The target is diaminopimelate epimerase from Bacteroidota.

Target sequence: MKLKFYKYQGTGNDFVMIDNRDKEVSKNDTKLINHLCDRKFGIGADGLILLENSEDPEDDFKMVYFNADGNESSMCGNGGRCLVAFANFLGIIKDSARFTAIDGVHKASIEGDVVSLKMQNVESISENEDFIFLDTGSPHHILFTENVNKVDIKKEGSAIRYSERYKANNGTNVNFVEAIAKDTFSVRTYERGVEDETLSCGTGVTAVALAAFKSSKTNSNKVKLVTPGGKLSVSFKETEKGFSDVWLSGPAEFVFKGEIVC

Starting binder sequence: DDNTATLHVQTLDGTEITYEIPLATVERFLRLFEEAEPEYPVVRLRLGGRPVSNLRLSPENAARVAREFRRQLRRHGIPYR

Backbone model:
Amino acid sequence: MKLKFYKYQGTGNDFVMIDNRDKEVSKNDTKLINHLCDRKFGIGADGLILLENSEDPEDDFKMVYFNADGNESSMCGNGGRCLVAFANFLGIIKDSARFTAIDGVHKASIEGDVVSLKMQNVESISENEDFIFLDTGSPHHILFTENVNKVDIKKEGSAIRYSERYKANNGTNVNFVEAIAKDTFSVRTYERGVEDETLSCGTGVTAVALAAFKSSKTNSNKVKLVTPGGKLSVSFKETEKGFSDVWLSGPAEFVFKGEIVC
Amino acid sequence: DDNTATLHVQTLDGTEITYEIPLATVERFLRLFEEAEPEYPVVRLRLGGRPVSNLRLSPENAARVAREFRRQLRRHGIPYR
């Protein structure tokens, strides 16, 4: 089998992209997908994304996302931005997108190399003296600190993730945050499921932006987030009970393309 | 074309991959490549669609392939990032 592929990355997270509108790749071929993601014997990537036609006539395309192990998973924010950029490159969209993934319908816009994803409304935020907790598509525990670079993310993150507080919900993601400039925060995230620090987490930086506003660390409705993987921004509108019109914006970069015979 | 480099490799398990790398992203490609440390019995490099090096390396680590890739770009005076 001879496959054309495109490599994109978003804030340190890389993806193999395949135009699969002809259905040449089966989503059930876990071994093929795992092989394509293998960094030594394949192309190498954190995940693989198939762009397909959607059954919903209102969609511009359908996203089928796989972890590197070849198993299908829910839409990843970094991967979603990359797929929107890829769809734009293919001429499927110009400046906005509606697409369906396994977890539902998603909306996006693109301007240049920056993609904005529509995030969920947030209506419930738990705040106490020590931390802020909210769900932006996944659960996030938010801790503000004076020097995020001195935090042992894996040790301190895992202690909270496995704490009694989160046992019933099978844990949480943990975000350590430092204010570094006006309306600008440095974020390091321990990601549940990875069980380690990640370079960037889209739902995490979204949660941090809303937490910063809720706790009066910013009065801006547009917040900049600096992660080890790159820079992201979040915009929102405050409502009576929470936040709406929540958008996560970040880069999506084409890196290389090619062909693989497998 | 003139703004890309092409790297053709065969992996130890016989998989054949052709990479087309924009000159603007060569170092990002090479960093990912070097981190993976693949071993290739066959490596062929083309610049701007022209064969500029026929690198038949013994099974080698990624560092040797990446070093030769950079050397050929410099040798031919090709700017890259």
């Amino acid at each position: 089998m001879k496959l054309k592929f495109y490599k994109y990355q978003g804030t340190g997270n890389d993806f193999v992209m395949i135009d699969n509108r002809d259905k040449e790749v089966s989503k059930n071929d876990t071994k093929l997908i795992n092989h394509l993601c293998d960094r030594k014997f394949g192309i190498g990537a954190d995940g693989l994304i198939l762009l397909e036609n959607s059954e919903d006539p209102e969609d511009d395309f359908k996203m089928v996302y796989f972890n590197a192990d070849g198993n299908e998973s829910s839409m990843c924010g970094n991967g979603g931005r990359c797929l929107v950029a890829f769809a734009n490159f293919l001429g499927i969209i110009k400046d906005s997108a509606r697409f369906t993934a396994i977890d539902g319908v998603h909306k996006a816009s693109i301007e240049g190399d920056v993609v904005s994803l529509k995030m969920q409304n947030v209506e419930s935020i738990s705040e106490n003296e020590d931390f802020i907790f909210l769900d932006t598509g996944s659960p996030h525990h938010i801790l503000f600190t004076e020097n995020v670079n001195k935090v042992d993310i894996k040790k301190e993150g895992s202690a909270i993730r496995y704490s009694e507080r989160y046992k019933a919900n099978n844990g949480t993601n943990v975000n350590f945050v430092e204010a570094i400039a006006k309306d600008t925060f440095s974020v390091r995230t321990y990601e549940r499921g990875v069980e380690d620090e990640t370079l960037s987490c889209g739902t995490g930086v979204t949660a941090v932006a809303l937490a910063a506003f809720k706790s009066s660390k910013t009065n801006s409705n547009k917040v900049k987030l600096v992660t080890p993987g790159g820079k992201l921004s979040v915009s929102f509108k405050e409502t009576e009970k929470g936040f709406s019109d929540v958008w996560l914006s970040g880069p999506a970069e084409f890196v290389f393309k090619g062909e693989i015979v497998c | 074309d003139d703004n890309t480099a092409t790297l053709h490799v065969q992996t130890l398990d016989g998989t054949e991959i052709t990479y087309e790398i924009p000159l603007a992203t060569v170092e990002r490609f090479l960093r990912l490549f070097e981190e993976a440390e693949p071993e290739y019995p066959v490596v062929r490099l083309r610049l701007g669609g022209r064969p500029v090096s026929n690198l038949r390396l013994s099974p080698e680590n990624a560092a040797r392939v990446a070093r030769e890739f950079r050397r050929q770009l410099r040798r031919h005076g090709i700017p890259y990032r």

All structures and binding effects described here are computed predictions, not measurements.

Trial 1. Binder residues Q10, in the first strand, and E39, in a loop, have no lasting contact with the target. In what direction, if any, would Q10R + E39D move predicted binding?

Result: Downward. The new residues make no lasting contact either, so the contacts leave the decline unexplained. The starting binder remains the working design.

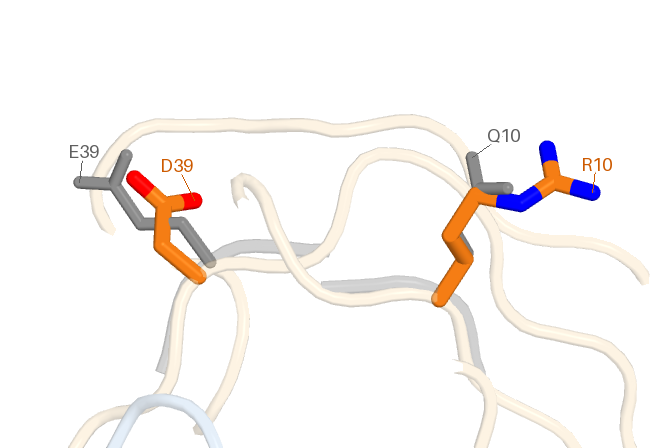
Q10R + E39D, with old side chains gray and new ones orange; no target residue, blue in other close-ups, is near enough to draw. Dashes in these pictures mark polar contacts in a single prediction; the description keeps to bonds found in a majority of the models.

Trial 2. The binder's L47, in the fourth strand, and N61, in the second helix, form no regular contact with the target. Will L47Y + N61A let the binder engage more strongly?

Result: No, far less strongly in the prediction, and the pair is dropped. The binder cannot be placed reliably. An indirect effect on its fold is possible, but neither change can be singled out.

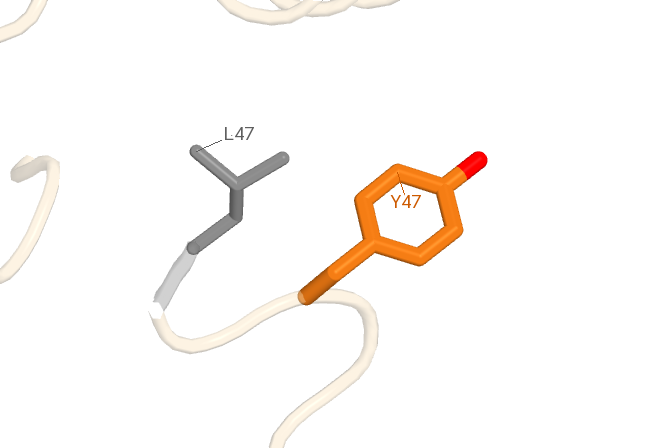
L47Y, with the variant laid onto the earlier pose and no target residue near enough to draw.

Trial 3. Y19, in the binder's second strand, rests against target F5 and F256, while binder V52 and R64 have no stable contacts. How would you rate Y19F + V52Q + R64K: helps, hurts or neutral?

Result: It hurts predicted binding badly and is set aside. No trustworthy pose emerges, so the contacts cannot show which change is responsible.

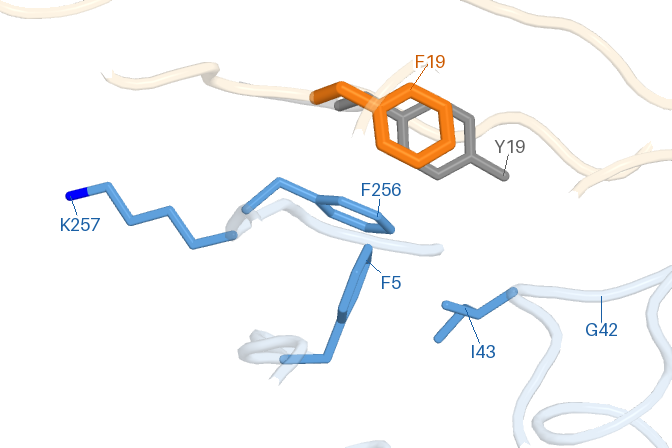
Y19F beside target F5, G42, I43, F256 and K257.

Trial 4. Binder Y19 touches target F5 and F256, the loop residue F29 also touches F256, and A63 in the second helix has no lasting partner. Which way, if at all, would Y19F + F29G + A63R move predicted binding?

Result: Upward, and this becomes the working design. F19 keeps both aromatic neighbours, while G29 and R63 make no lasting contact. The pose shifts: binder L47 reaches target V255, and binder R28 trades its packing against Q9 and V255 for a hydrogen bond to the F254 backbone. Removing a hydroxyl may suit the nonpolar patch, and glycine may let the binder resettle, but credit cannot be divided. Y19F evidently does not always disrupt the pose.

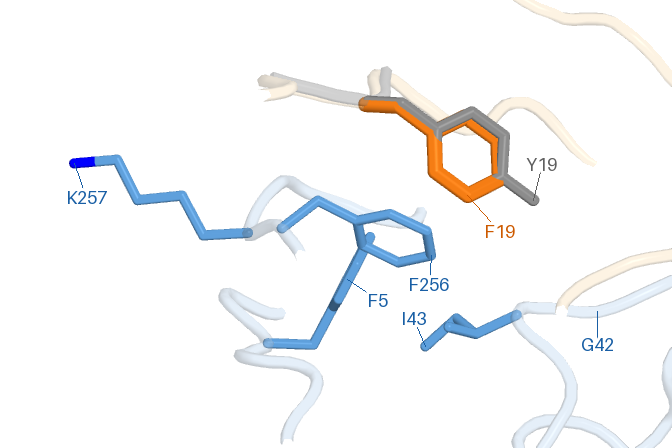
Y19F among target F5, G42, I43, F256 and K257.

Trial 5. P22, in the binder's second strand, lies against target F254 and F256. Will P22D let the binder engage more strongly?

Result: No, the modelled binding is much weaker, so proline stays. D22 holds neither contact. Binder I21 also loses F256, and binder R50 and P51 lose target G12 and R39. A charged carboxylate is probably a poor replacement for a nonpolar ring beside these phenylalanines.

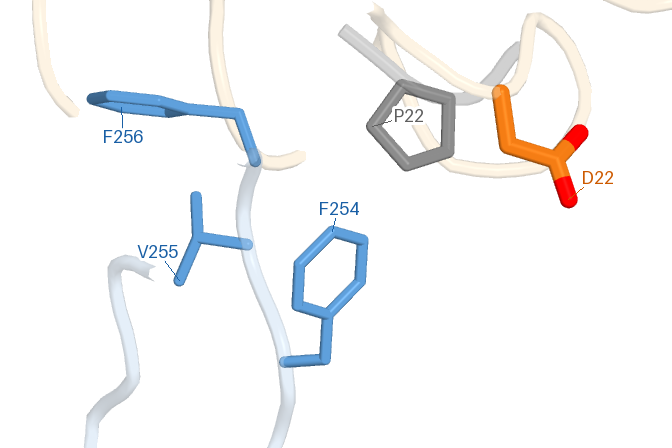
P22D near target F254, V255 and F256.

Trial 6. Binder I17, in the second strand, nestles against target F5, G42 and I260. Binder R50, in the fifth, touches target G12 and L199. Does I17V + R50Q help, hurt or do neither?

Result: It hurts greatly in the prediction, leaving no dependable pose, and is discarded. Valine may underfill the nonpolar site, while glutamine lacks arginine's reach and charge. Either could matter.

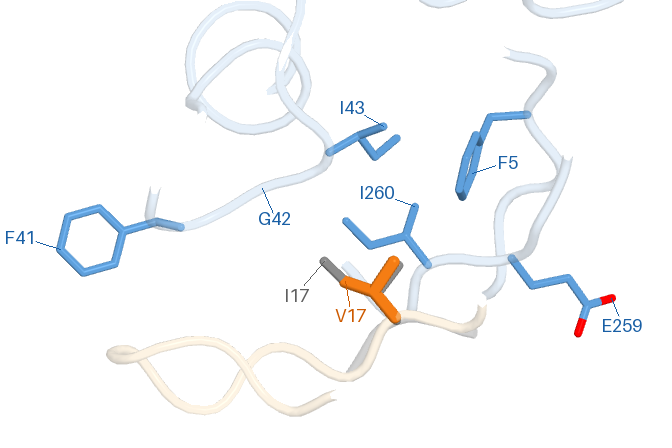
I17V with target F5, F41, G42, I43, E259 and I260.

Trial 7. In the working design, L47 on the binder's fourth strand touches target V255. In what direction, if any, would L47Y alone move predicted binding?

Result: Upward, and Y47 joins the working design. It retains the V255 contact, while binder R28 loses its salt bridge to target E253. These contacts do not explain the gain, though a broader ring might cover the surface better. The same change fared poorly in trial 2, where it came with N61A and position 47 began without a target contact, so context appears to matter.

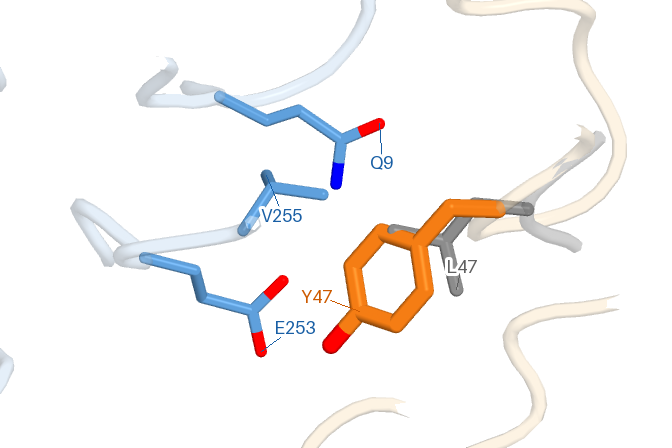
L47Y beside target Q9, E253 and V255.

Trial 8. In the binder's second strand, T18 forms a backbone hydrogen bond with the backbone of target E259, and I21 leans on target F256. Will T18V + I21V let the binder engage more strongly?

Result: No, about as strongly by prediction, and the working design is unchanged. V18 preserves the hydrogen bond, which needs no particular side chain. V21 only grazes F256, but staying nonpolar may be enough here.

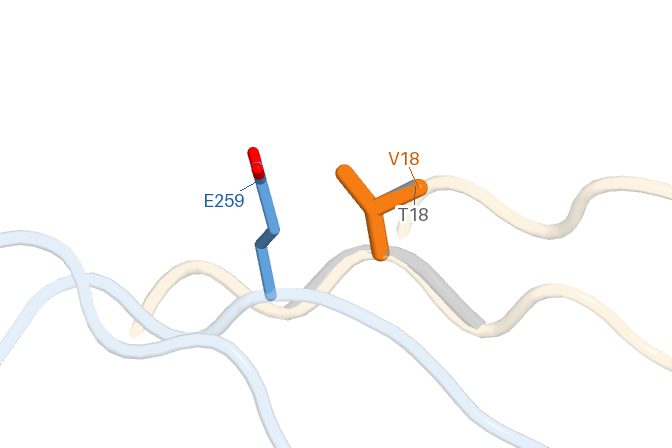
T18V next to target E259.

Trial 9. Binder I17 contacts target F5, G42 and I260. Binder R56, in the fifth strand, touches target K40 and F41 and pairs its backbone with that of K40, although their positive charges are close. Rate I17N + R56D: helps, hurts or neutral?

Result: It hurts modelled binding severely and is not kept. The complex has no reliable arrangement. Aspartate might have relieved the repulsion, but it shortens a contacting side chain, and asparagine brings a polar amide into a nonpolar site. Both are plausible costs.

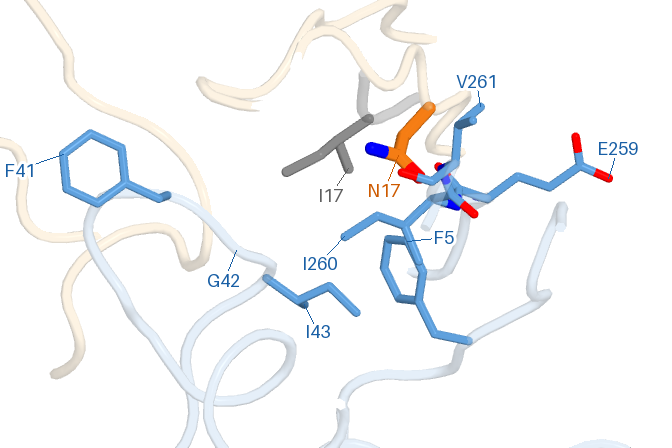
I17N, laid onto the earlier pose, with target F5, F41, G42, I43, E259, I260 and V261.

Trial 10. Binder P41, in the fourth strand, has no lasting target contact, and the binder's loop residue G48 just brushes target Q9. In what direction, if any, would P41T + G48R move predicted binding?

Result: Upward, and both changes enter the working design. R48 forms a salt bridge with target E253, while T41 gains no contact. Binder L30 now touches target F256, and binder R50 hydrogen-bonds to the target's P228 backbone, though binder N54 stops packing against R39. Giving E253 a positive partner is an appealing explanation, but replacing the strand's proline could also contribute.

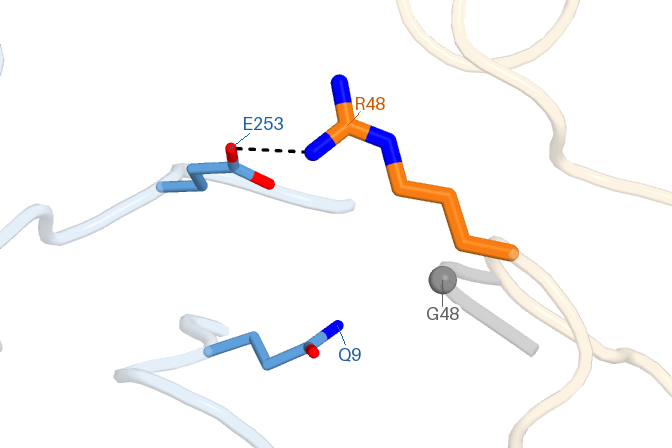
G48R with target Q9 and E253.

Trial 11. Binder F19 sits against target F5 and F256, and binder R56 bonds to the K40 backbone while touching K40 and F41 on the target. Will F19Y + R56Y let the binder engage more strongly?

Result: No, far less strongly in the model, and both are rejected. Y19 keeps its aromatic neighbours, but Y56 retains only packing against K40. Binder V52 and L55 lose their backbone hydrogen bonds to target R39. That pattern suggests a loosened fifth strand, although the restored hydroxyl at position 19 may share the blame.

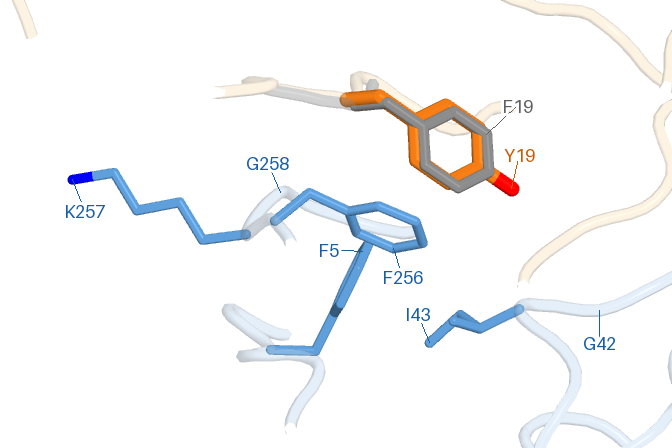
F19Y amid target F5, G42, I43, F256, K257 and G258.

Trial 12. The binder's loop residue D13 touches target F41. In the second strand, binder E16 and T18 pair through their backbones with target V261 and E259, and E16 also rests against V261. Is D13R + E16F + T18H helpful, harmful or neutral?

Result: Very harmful to predicted binding, so the working design stands. All the changed positions keep their contacts, but the pose moves. Binder T15 loses its hydrogen bond to target H35, and binder L30 and Y47 lose F256 and Q9. New contacts, including a salt bridge from binder R28 to E253, apparently do not compensate. Intact backbone pairing does not guarantee a good overall fit.

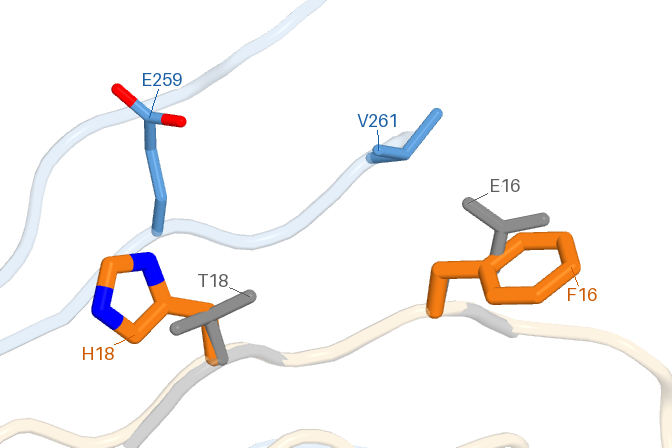
E16F + T18H alongside target E259 and V261.

Trial 13. Binder P22 contacts target F254 and F256, while V52 in the binder's fifth strand makes backbone hydrogen bonds to target K7 and R39. Which way, if at all, would P22V + V52H move predicted binding?

Result: Neither way; it stays about level, and the pair is not adopted. H52 hydrogen-bonds to target K7 and Q9 and touches D14, V255 and F256. However, V22 keeps only F254, binder I21 and L30 lose F256, and binder L55 loses its pairing with R39. The gains and losses may simply cancel.

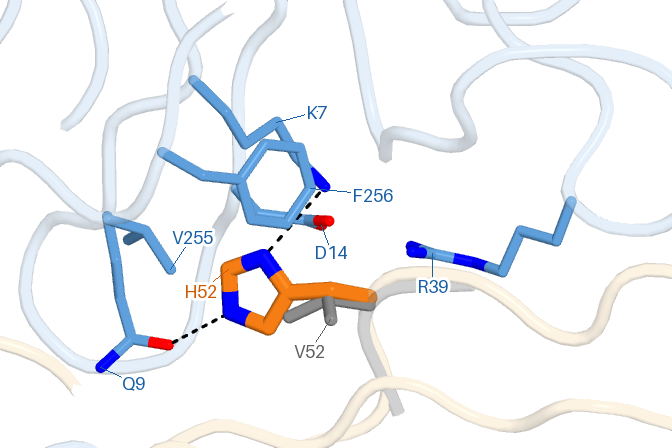
V52H with target K7, Q9, D14, R39, V255 and F256.

Trial 14. The binder's loop residue L12 lightly touches target F41, and its strand residue I21 rests on target F256. Will L12K + I21A let the binder engage more strongly?

Result: No, predicted binding falls sharply, with no credible pose, and neither change stays. Alanine may be too small where valine was tolerated, but the new charge at position 12 could also be at fault.

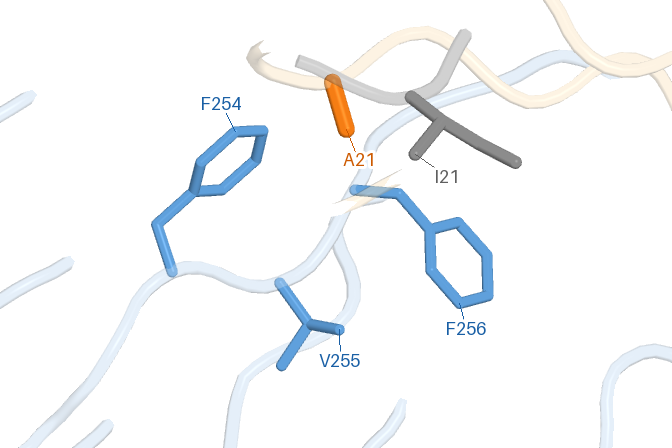
I21A near target F254, V255 and F256.

Trial 15. Binder I21 still presses against target F256 in the working design. Rate I21K by itself: helps, hurts or neutral?

Result: It hurts heavily in the prediction, so isoleucine remains. The binder's placement becomes uncertain. Taken with the valine and alanine variants, this suggests that position 21 needs nonpolar bulk, either to meet F256 or to support the binder's own fold.

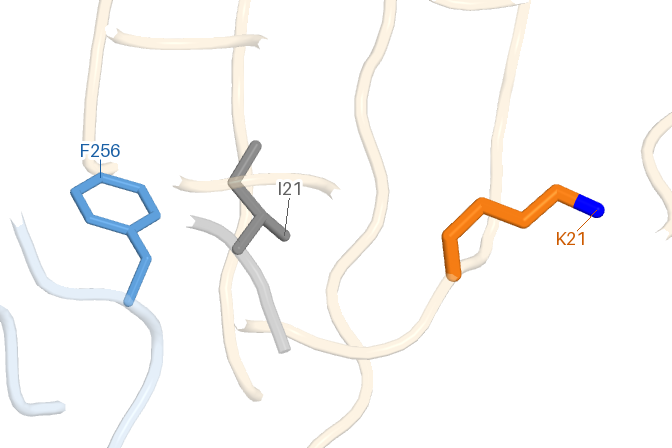
I21K, laid onto the earlier pose, beside target F256.

Trial 16. Binder D13 touches target F41, binder F19 touches F5 and F256, and binder P22 touches F254 and F256. In what direction, if any, would D13F + F19L + P22L move predicted binding?

Result: Steeply downward, and the changes are left out. F13 still meets F41, but L19 loses F5 and L22 loses F256. Binder T11 and T15 also separate from target F41 and H35. Shape seems to matter as well as hydrophobicity, though no single change is isolated.

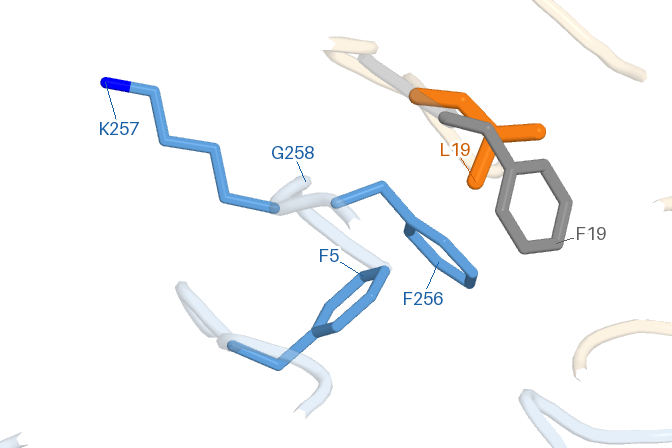
F19L with target F5, F256, K257 and G258.

The best design overall is the working design from trial 10, carrying Y19F + F29G + P41T + L47Y + G48R + A63R. It is predicted to bind far better than the starting binder, with a confidently modelled interface.

Final binder sequence: DDNTATLHVQTLDGTEITFEIPLATVERGLRLFEEAEPEYTVVRLRYRGRPVSNLRLSPENARRVAREFRRQLRRHGIPYR

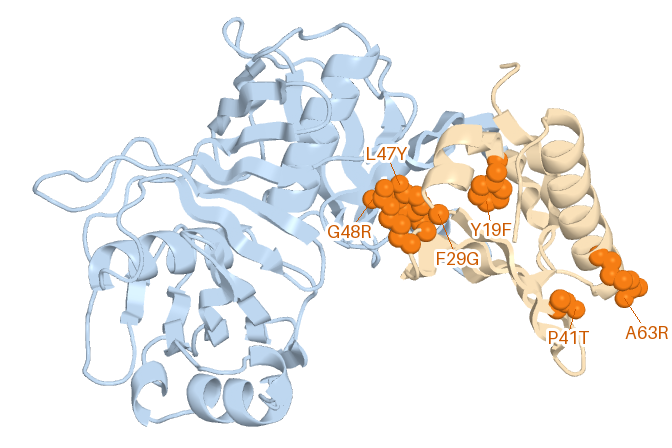
The whole final complex, with the target pale blue, the binder pale orange and side chains that differ from the start as orange spheres.

For this target, the predictions favor a binder strand whose backbone pairs with target V261, E259 and K257, here through binder E16, T18 and E20. That strand should present nonpolar side chains to target F5, F254, F256 and I260: isoleucine at 17, an aromatic ring at 19, isoleucine or perhaps valine at 21, and proline at 22. Binder T15 adds a hydrogen bond to target H35.

Around target E253, the favored design has tyrosine at 47, which hydrogen-bonds to it and covers Q9 and V255, and arginine at 48 for a salt bridge. Binder residues 51 to 56 supply hydrogen bonds to target K7, R39, K40 and I43, largely through the backbone. Arginines at 50 and 56 look worth keeping, though neither was changed alone.

The clearest things to avoid are lysine at 21 and aspartate at 22, each of which sharply weakens predicted binding by itself. Combined changes also argue, less firmly, against a smaller or polar residue at 17, leucine at 19, and substitutions that disturb the backbone bonds to target R39 and K40.